# Designing a minibinder against the RNA helicase DbpA

The target is ATP-dependent RNA helicase DbpA from a Heimdallarchaeota archaeon.

Target sequence: MENLPNFNYLTEVPDSKTVLNILTKPVRDWIQIHLGKLNQVQLVAIPQIIKKVSTLVMSPTGSGKTLSAFLGIISELLIMENKNELTDNIYCLYISPLRALGNDIHKNLEIPLNNIKEKTGTKIRIAKRTGDTPTSERIKLLRKPPHILITTPESFALM

Starting binder: MYSVPVVLEEEVTIDLGGGVELEKEPVKTVVIKDNDKEKLKEKIKKAIKEFREEIEEFIEFVKS

The predicted pose of the binder on its target:
Amino acid sequence: MENLPNFNYLTEVPDSKTVLNILTKPVRDWIQIHLGKLNQVQLVAIPQIIKKVSTLVMSPTGSGKTLSAFLGIISELLIMENKNELTDNIYCLYISPLRALGNDIHKNLEIPLNNIKEKTGTKIRIAKRTGDTPTSERIKLLRKPPHILITTPESFALM
Amino acid sequence: MYSVPVVLEEEVTIDLGGGVELEKEPVKTVVIKDNDKEKLKEKIKKAIKEFREEIEEFIEFVKS
Repeated sequence: MENLPNFNYLTEVPDSKTVLNILTKPVRDWIQIHLGKLNQVQLVAIPQIIKKVSTLVMSPTGSGKTLSAFLGIISELLIMENKNELTDNIYCLYISPLRALGNDIHKNLEIPLNNIKEKTGTKIRIAKRTGDTPTSERIKLLRKPPHILITTPESFALM
Repeated sequence: MYSVPVVLEEEVTIDLGGGVELEKEPVKTVVIKDNDKEKLKEKIKKAIKEFREEIEEFIEFVKS
């Protein structure tokens, strides 16, 4: 299979210990309790997200790449919080089609974040803003922005 | 200086014919930087467009 131009393709899968060690302990613990181990897609994706490298992942639906993105982001935000550097600002923008926002976000972000909050007391906040978001909620988001904002391409274009 | 990690996600079904479909969930992460908030928004909109173009290129490649 030929590769698309202008992309550097990753051919090596990092070992699990190396990837786990770049994540904060609460995130590592969450992975061990809830996943047991990272799959190949997660092992490749998490370091790229931490390194802030522009990365395109073309894997089957349900392969765990969205969870990888969120685990990496949560790990970085926990580091900022521990340094007292986490303020009421947006640190990550997640843009996804409307049809994917319900179950996918609940499973891949809300549940893992709540599990981590139970163990750490972190004040990391997520919020969703779509065409269905009531005006009162939009006003609240302007006054106190979430750390992770989830939206659609259409809603972002209107902002 | 604004530096924003942006995670872009799509769901794509690729029809190969004969009742065969591939279901893919492209995800792209990109960090977008600018000192100007309005230019930052423009760069993010451009990144969304580029992501969609990259998906279309992949679809055409797979069908070829």

Every structure and outcome here is a computed prediction, not a laboratory measurement.

## Trial 1: V7I, V27M, F61W

Q: On the binder's strands, V7 touches target A69 and Y94, and V27 touches target K65. On its helix, F61 meets target E2. Suppose V7I, V27M and F61W are introduced. What happens to binding?

A: It likely improves, and this variant becomes the current lead. I7 trades target A69 for C92, M27 picks up A69, and W61 adds target M1 and L4. Larger hydrophobic side chains plausibly fill the interface better, though no single mutation can take the credit.

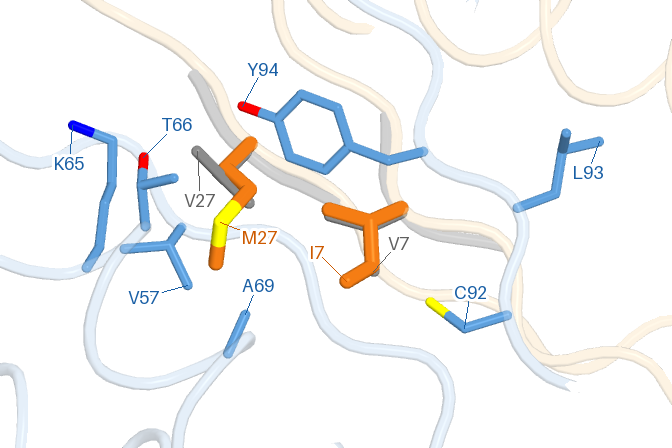
V7I and V27M near target K65, A69, C92 and Y94, with old side chains gray, new ones orange and target residues blue. Each close-up shows one of several predicted models, with close polar atoms joined by dashes; the description keeps to bonds found in a majority of the models.

## Trial 2: K24T

Q: Binder strand residue K24 grazes the target's M58–T61 loop. How does K24T change affinity?

A: It probably leaves it unchanged, so K24 stays. T24 hydrogen-bonds to the backbone of target S59, and binder E23 pairs with target T61. These bonds may merely replace bonds to water.

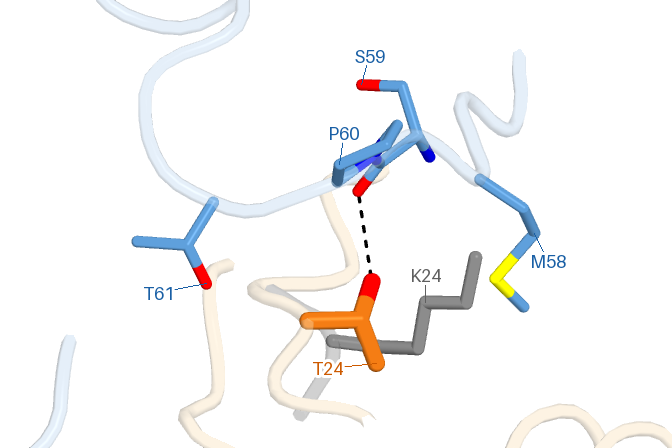
K24T beside target M58, S59, P60 and T61.

## Trial 3: V20K

Q: Binder strand residue V20 has no lasting contact with the target. Is the V20K variant a worse binder than the current lead?

A: No, it is predicted to bind about the same, and is not kept. The lysine finds no steady partner either, which likely explains the indifference.

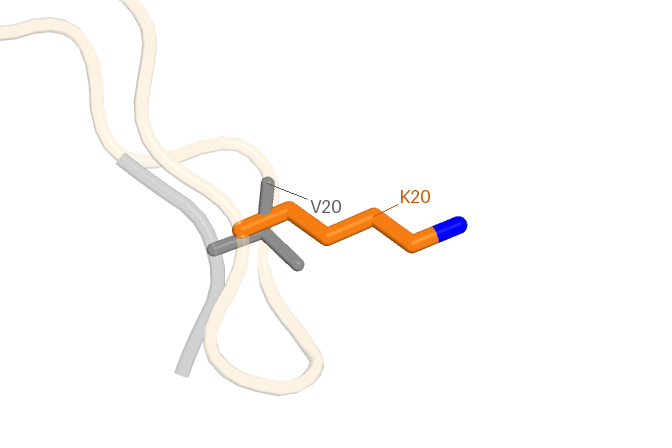
V20K, with no target residue near enough to draw.

## Trial 4: F51R

Q: F51, on the binder's helix, rests against target L56. Is binding stronger or weaker with F51R?

A: Much weaker, by prediction, and F51 stays. The variant cannot be placed on the target with confidence. A charged arginine is presumably a poor substitute for an aromatic ring against leucine.

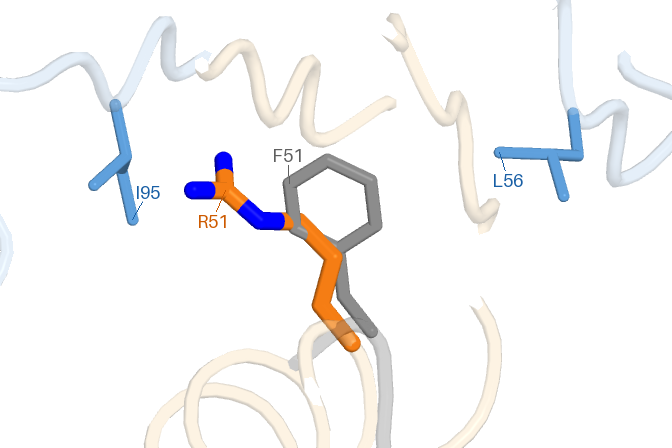
F51R with target L56 and I95.

## Trial 5: L8R, K45L, I48V

Q: The binder's strand residue L8 and helix residue I48 touch target I95, while its K45 lies against target F156 and A157. What would L8R, K45L and I48V do to binding?

A: It would probably weaken, so the set is dropped. R8 gains hydrogen bonds to target T66 and Y94 and a salt bridge to D104, and L45 keeps the lysine's partners. However, neither R8 nor V48 sits snugly against target I95, and losing that hydrophobic cover may outweigh the polar gains.

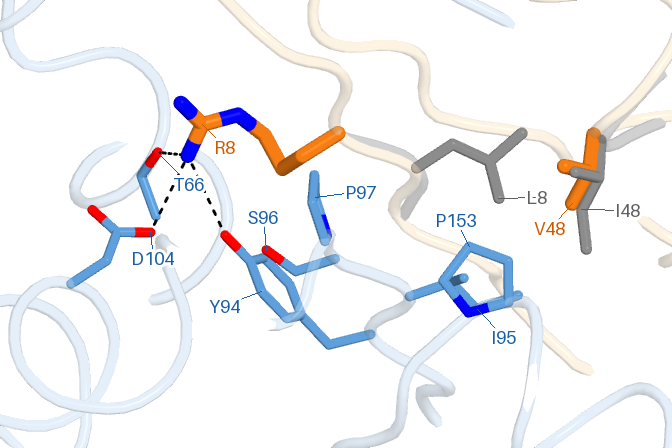
L8R and I48V around target T66, Y94, I95 and D104.

## Trial 6: K28S

Q: Binder strand residue K28 lies along target L56. How does K28S change affinity?

A: It probably lowers it, and K28 stays. Serine only brushes target T55 and L56, suggesting that it is too short to replace lysine's hydrocarbon stem.

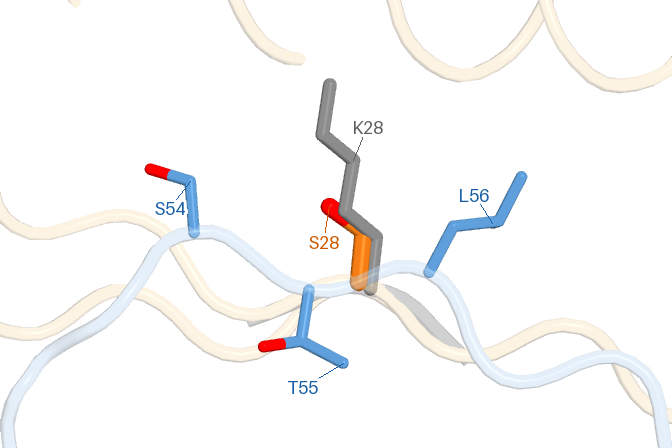
K28S opposite target S54, T55 and L56.

## Trial 7: P5W

Q: P5, in the binder's first strand, makes a backbone hydrogen bond with target L93. Does P5W make a worse binder than the current lead?

A: No, it is predicted to bind far better, and takes over as the current lead. W5 nestles among target I49, K52, I73, E76 and C92, hydrogen-bonds to the backbone of I49, and pairs with both Y91 and L93. The indole likely fills space that proline left empty, and tryptophan also supplies the backbone NH that proline lacks for strand pairing.

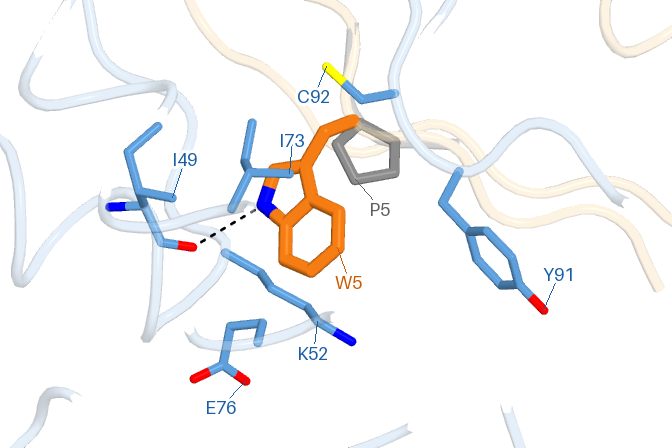
P5W among target I49, K52, I73, E76, Y91 and C92.

## Trial 8: P26M

Q: Binder loop residue P26 touches target M58. Which word fits binding after P26M: stronger or weaker?

A: Neither; the prediction is about equal, and P26 stays. Methionine also reaches target L56, but binder V30 loses target S54, so small gains and losses may cancel.

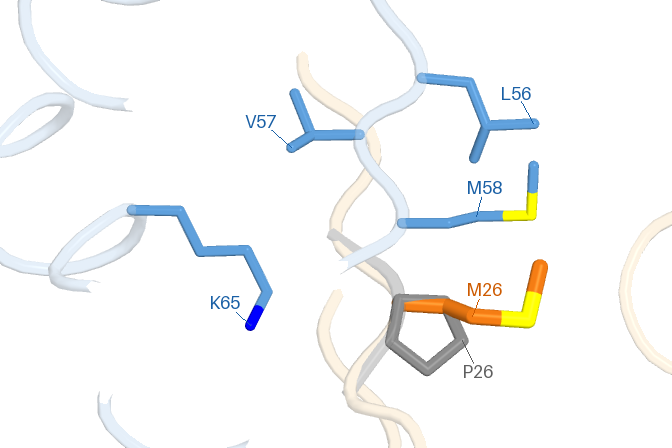
P26M near target L56, V57 and M58.

## Trial 9: E25D

Q: Binder loop residue E25 pairs with the backbone of target S59, touches T61 and forms a salt bridge with K65, close to the acidic D104. Suppose E25D is introduced. What happens to binding?

A: Probably little changes, and E25 stays. D25 gives up the salt bridge and the S59 pairing, but hydrogen-bonds to target T61 and avoids D104, apparently an even trade.

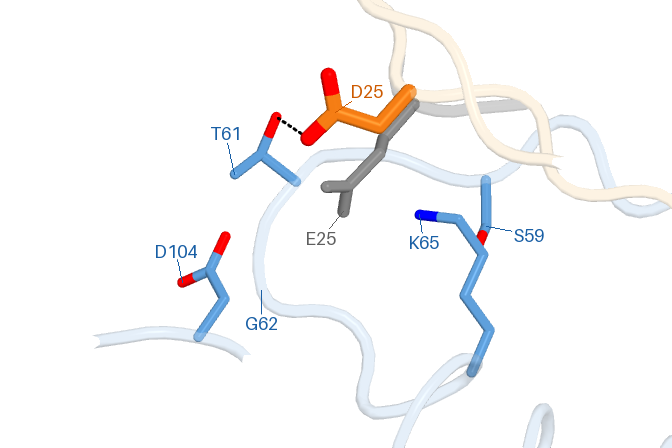
E25D with target S59, T61, K65 and D104.

## Trial 10: E9H, E11K, F58I

Q: In the binder, strand residue E9 hydrogen-bonds to target T66 and Y94, loop residue E11 forms a salt bridge with target R99, and helix residue F58 touches target L4 and M58. How do E9H, E11K and F58I change affinity?

A: They probably leave it unchanged, and are not kept. H9 bonds to target Y94 and S96 and touches A100, K11 loses the salt bridge, and I58 retains only target M58. Either the lost contacts matter little or the histidine compensates.

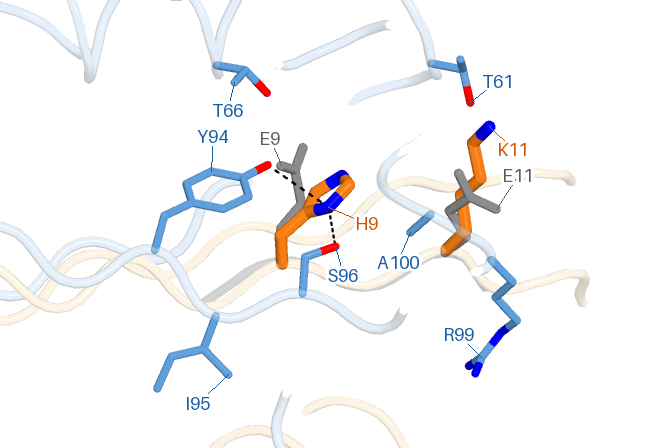
E9H and E11K near target Y94, S96, R99 and A100.

## Trial 11: S3Y, E9D, E54S

Q: The binder's strand residue S3 skims target I90 and Y91, its E9 bonds to target T66 and Y94, and its helix residue E54 touches target F7. Is binding worse after S3Y, E9D and E54S?

A: Yes, it is predicted to be worse, so the current lead stands. Y3 makes only glancing contact, D9 keeps target Y94 but loses T66, and S54 hardly reaches target F7. Shortening the glutamates may be responsible, though binder W5 also loses its packing against target I49.

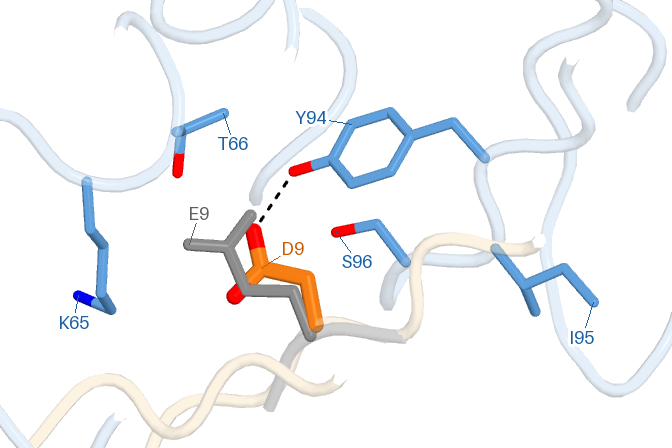
E9D beside target T66, Y94 and S96.

## Trial 12: E10Q, E11P, N35K

Q: In the binder's loops, E10 touches target P97, E11 bridges to target R99 near D104, and N35 has no steady partner. Is binding stronger or weaker with E10Q, E11P and N35K?

A: Stronger, by prediction, and all three join the current lead. P11 takes over the contact with target P97 as Q10 eases away, while K35 stays unengaged. Proline may stiffen the loop, and shedding negative charge near target D104 may repay the lost salt bridge, but the effects cannot be separated.

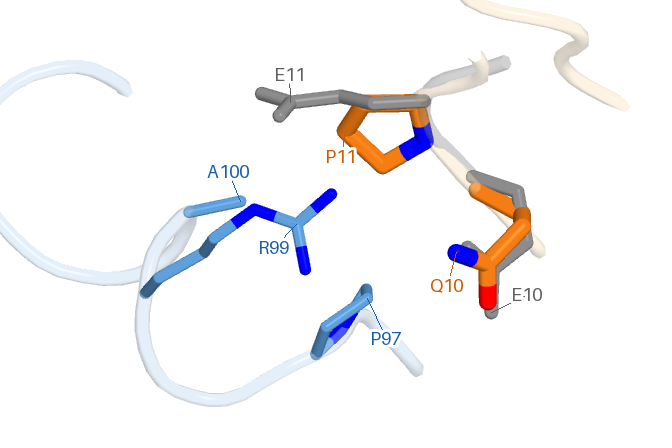
E10Q and E11P beside target P97, R99 and A100.

## Trial 13: M27I, I44V, W61F

Q: The binder's M27 touches target K65 and A69, its helix residue I44 meets target L93 and F156, and its W61 covers target M1 and E2. What would M27I, I44V and W61F do to binding?

A: It would probably weaken, so none is kept. I27 swaps target A69 for T66, and V44 keeps its partners. F61 only grazes target E2 and loses tryptophan's hydrogen bond to its backbone. As in the first trial, reach at binder positions 27 and 61 may matter.

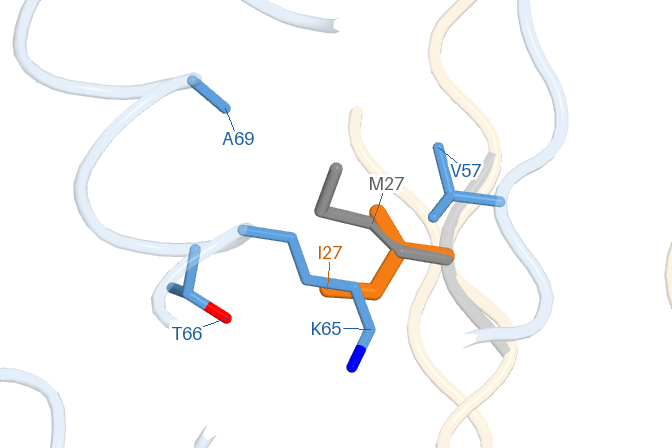
M27I among target V57, K65, T66 and A69.

## Trial 14: K28I

Q: In the current lead, binder K28 only brushes target S54, T55 and L56. How does K28I change affinity?

A: It probably lowers it sharply, and K28 stays. I28 settles against target L56, while binder F51 loses L56 and binder E25 loosens against target K65. These shifts do not readily explain so large a drop.

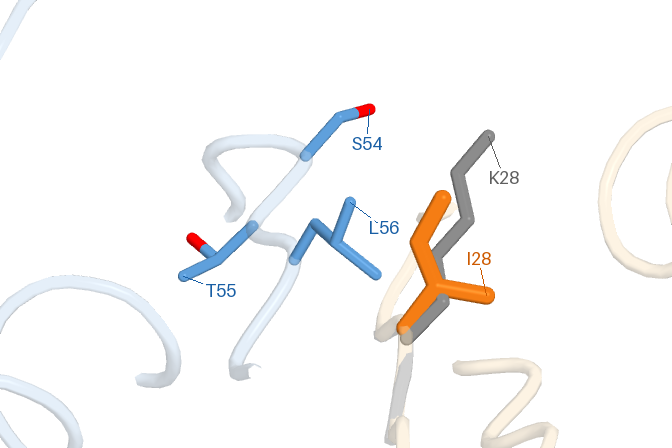
K28I opposite target S54, T55 and L56.

## Trial 15: E25D, P26M, K28L

Q: The binder's E25 engages target S59, T61 and K65, its P26 touches target M58, and its K28 skims target L56. Is binding worse after E25D, P26M and K28L?

A: No, it is expected to be about the same, and the current lead stands. D25 keeps the salt bridge this time, M26 touches target M58, and L28 meets target L56. Binder F51 again loses L56, so that loss alone cannot explain K28I. Leucine may fit better because it branches farther from the backbone, or its companions may compensate.

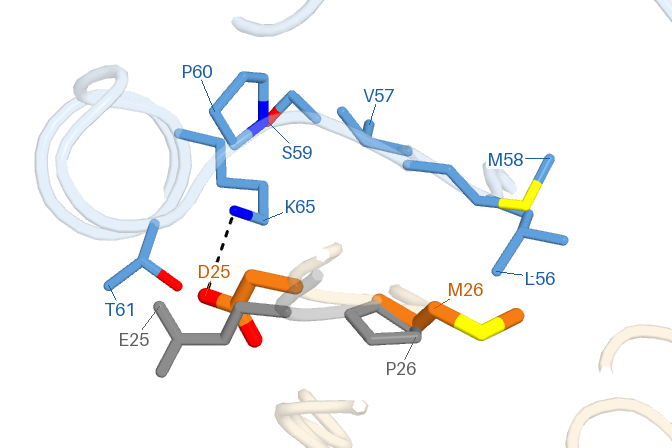
E25D and P26M along target M58, S59, T61 and K65.

## Trial 16: E9Y, T29D, F51Q

Q: The binder's E9 bonds to target T66 and Y94, its strand residue T29 touches target I49 and pairs with T55, and its F51 rests on target L56. Stronger or weaker with E9Y, T29D and F51Q?

A: Far weaker in the prediction, so the set is dropped. Y9 touches target Y94 and A100 without glutamate's side-chain hydrogen bonds, D29 loses the backbone pairing, and Q51 offers target L56 a polar partner. Any of these could contribute, and aspartate generally suits strands poorly.

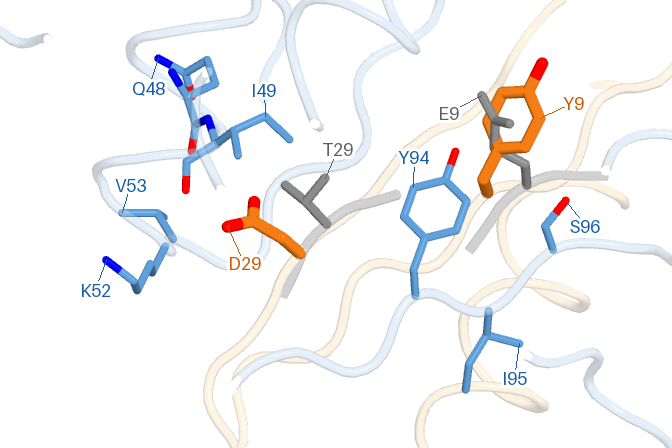
E9Y and T29D with target I49, K52, Y94 and I95.

## Trial 17: E9D, E54M, E57I

Q: Binder E9 bonds to target T66 and Y94. On the binder's helix, E54 touches target F7 and E57 grazes target L4. Suppose E9D, E54M and E57I are introduced. What happens to binding?

A: It probably weakens greatly, and none is kept. No reliable binding arrangement emerges, so contacts cannot explain the result. Both sets containing E9D fare badly, but both also replace binder E54.

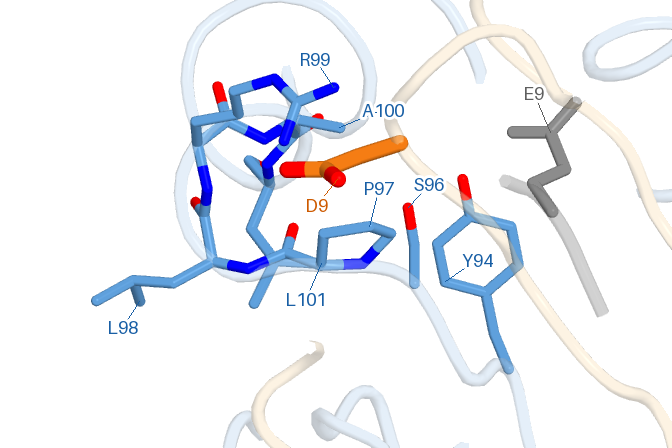
E9D near target Y94, S96 and A100, with the variant laid onto the earlier design's pose.

## Trial 18: L8A, K24I, E57L

Q: The binder's L8 touches target I95, its K24 skims the target's M58–T61 loop, and its E57 grazes target L4. How do L8A, K24I and E57L change affinity?

A: They probably lower it, and the current lead stands. The binder docks differently: A8 meets target M58, I24 has no steady partner, and L57 pairs with target V57 and touches Y94. Trimming one hydrophobic contact while adding greasy surface elsewhere may encourage the shift.

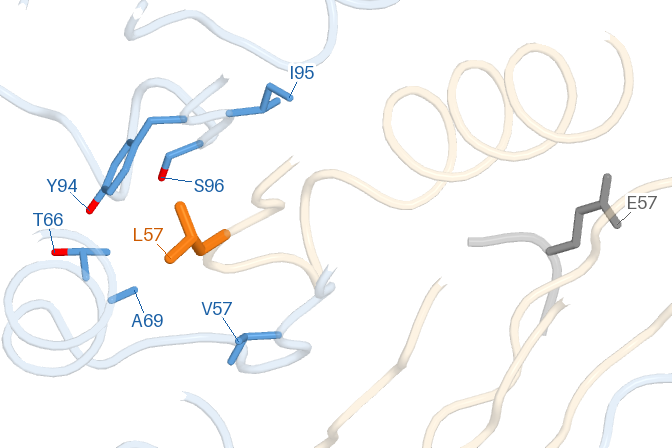
E57L near target V57 and Y94, with the old binder laid onto the new pose.

## Trial 19: P26M

Q: Binder P26 still touches target M58. Does P26M, now made in the updated current lead, give a worse binder?

A: No, predicted binding is again about the same, and P26 stays. M26 adds target L56 while binder E25 loses target T61, so the extra reach seems to bring no net benefit.

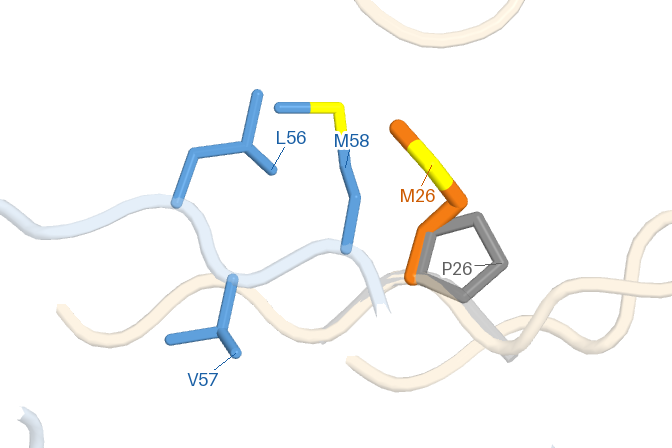
P26M beside target L56, V57 and M58.

## The final design

The best design comes from trial 12 and carries P5W, V7I, E10Q, E11P, V27M, N35K and F61W. It is predicted to bind far better than the start, with a confidently modelled interface.

Final binder: MYSVWVILEQPVTIDLGGGVELEKEPMKTVVIKDKDKEKLKEKIKKAIKEFREEIEEFIEWVKS

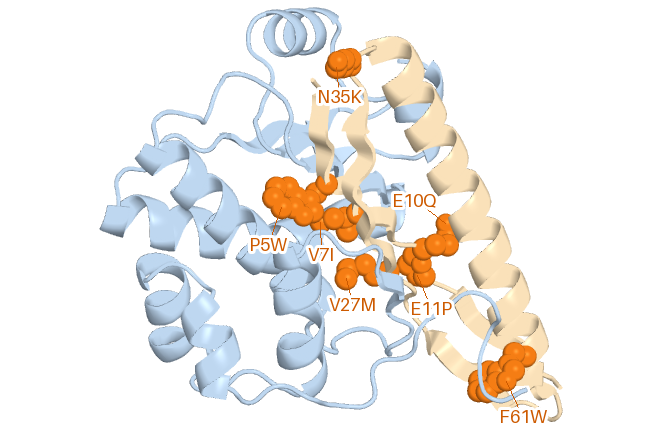
The final complex, with the target pale blue, the binder pale orange and side chains that differ from the start as orange spheres.

## What this target wants from a binder

The predictions favor backbone pairing along two stretches: binder positions 5–9 with target Y91–I95, and binder positions 25–29 with target T55–S59. The clearest single gain is tryptophan at binder position 5, which extends that pairing and reaches target I49, I73 and C92.

They also favor substantial hydrophobic side chains: binder F51 against target L56, and binder L8 and I48 over target I95. The binder's I7, M27 and W61 are supported only as a group, as are Q10, P11 and K35. Binder position 9 appears to suit a hydrogen-bonding side chain such as glutamate or histidine, while the salt bridges to target K65 and R99 look negotiable.

The predictions argue against arginine at binder position 51 and serine or isoleucine at 28. Less certainly, since these changes come in sets, they discourage aspartate at 9 or 29, replacing binder E54, and trading hydrophobic cover of target I95 for extra polar bonds.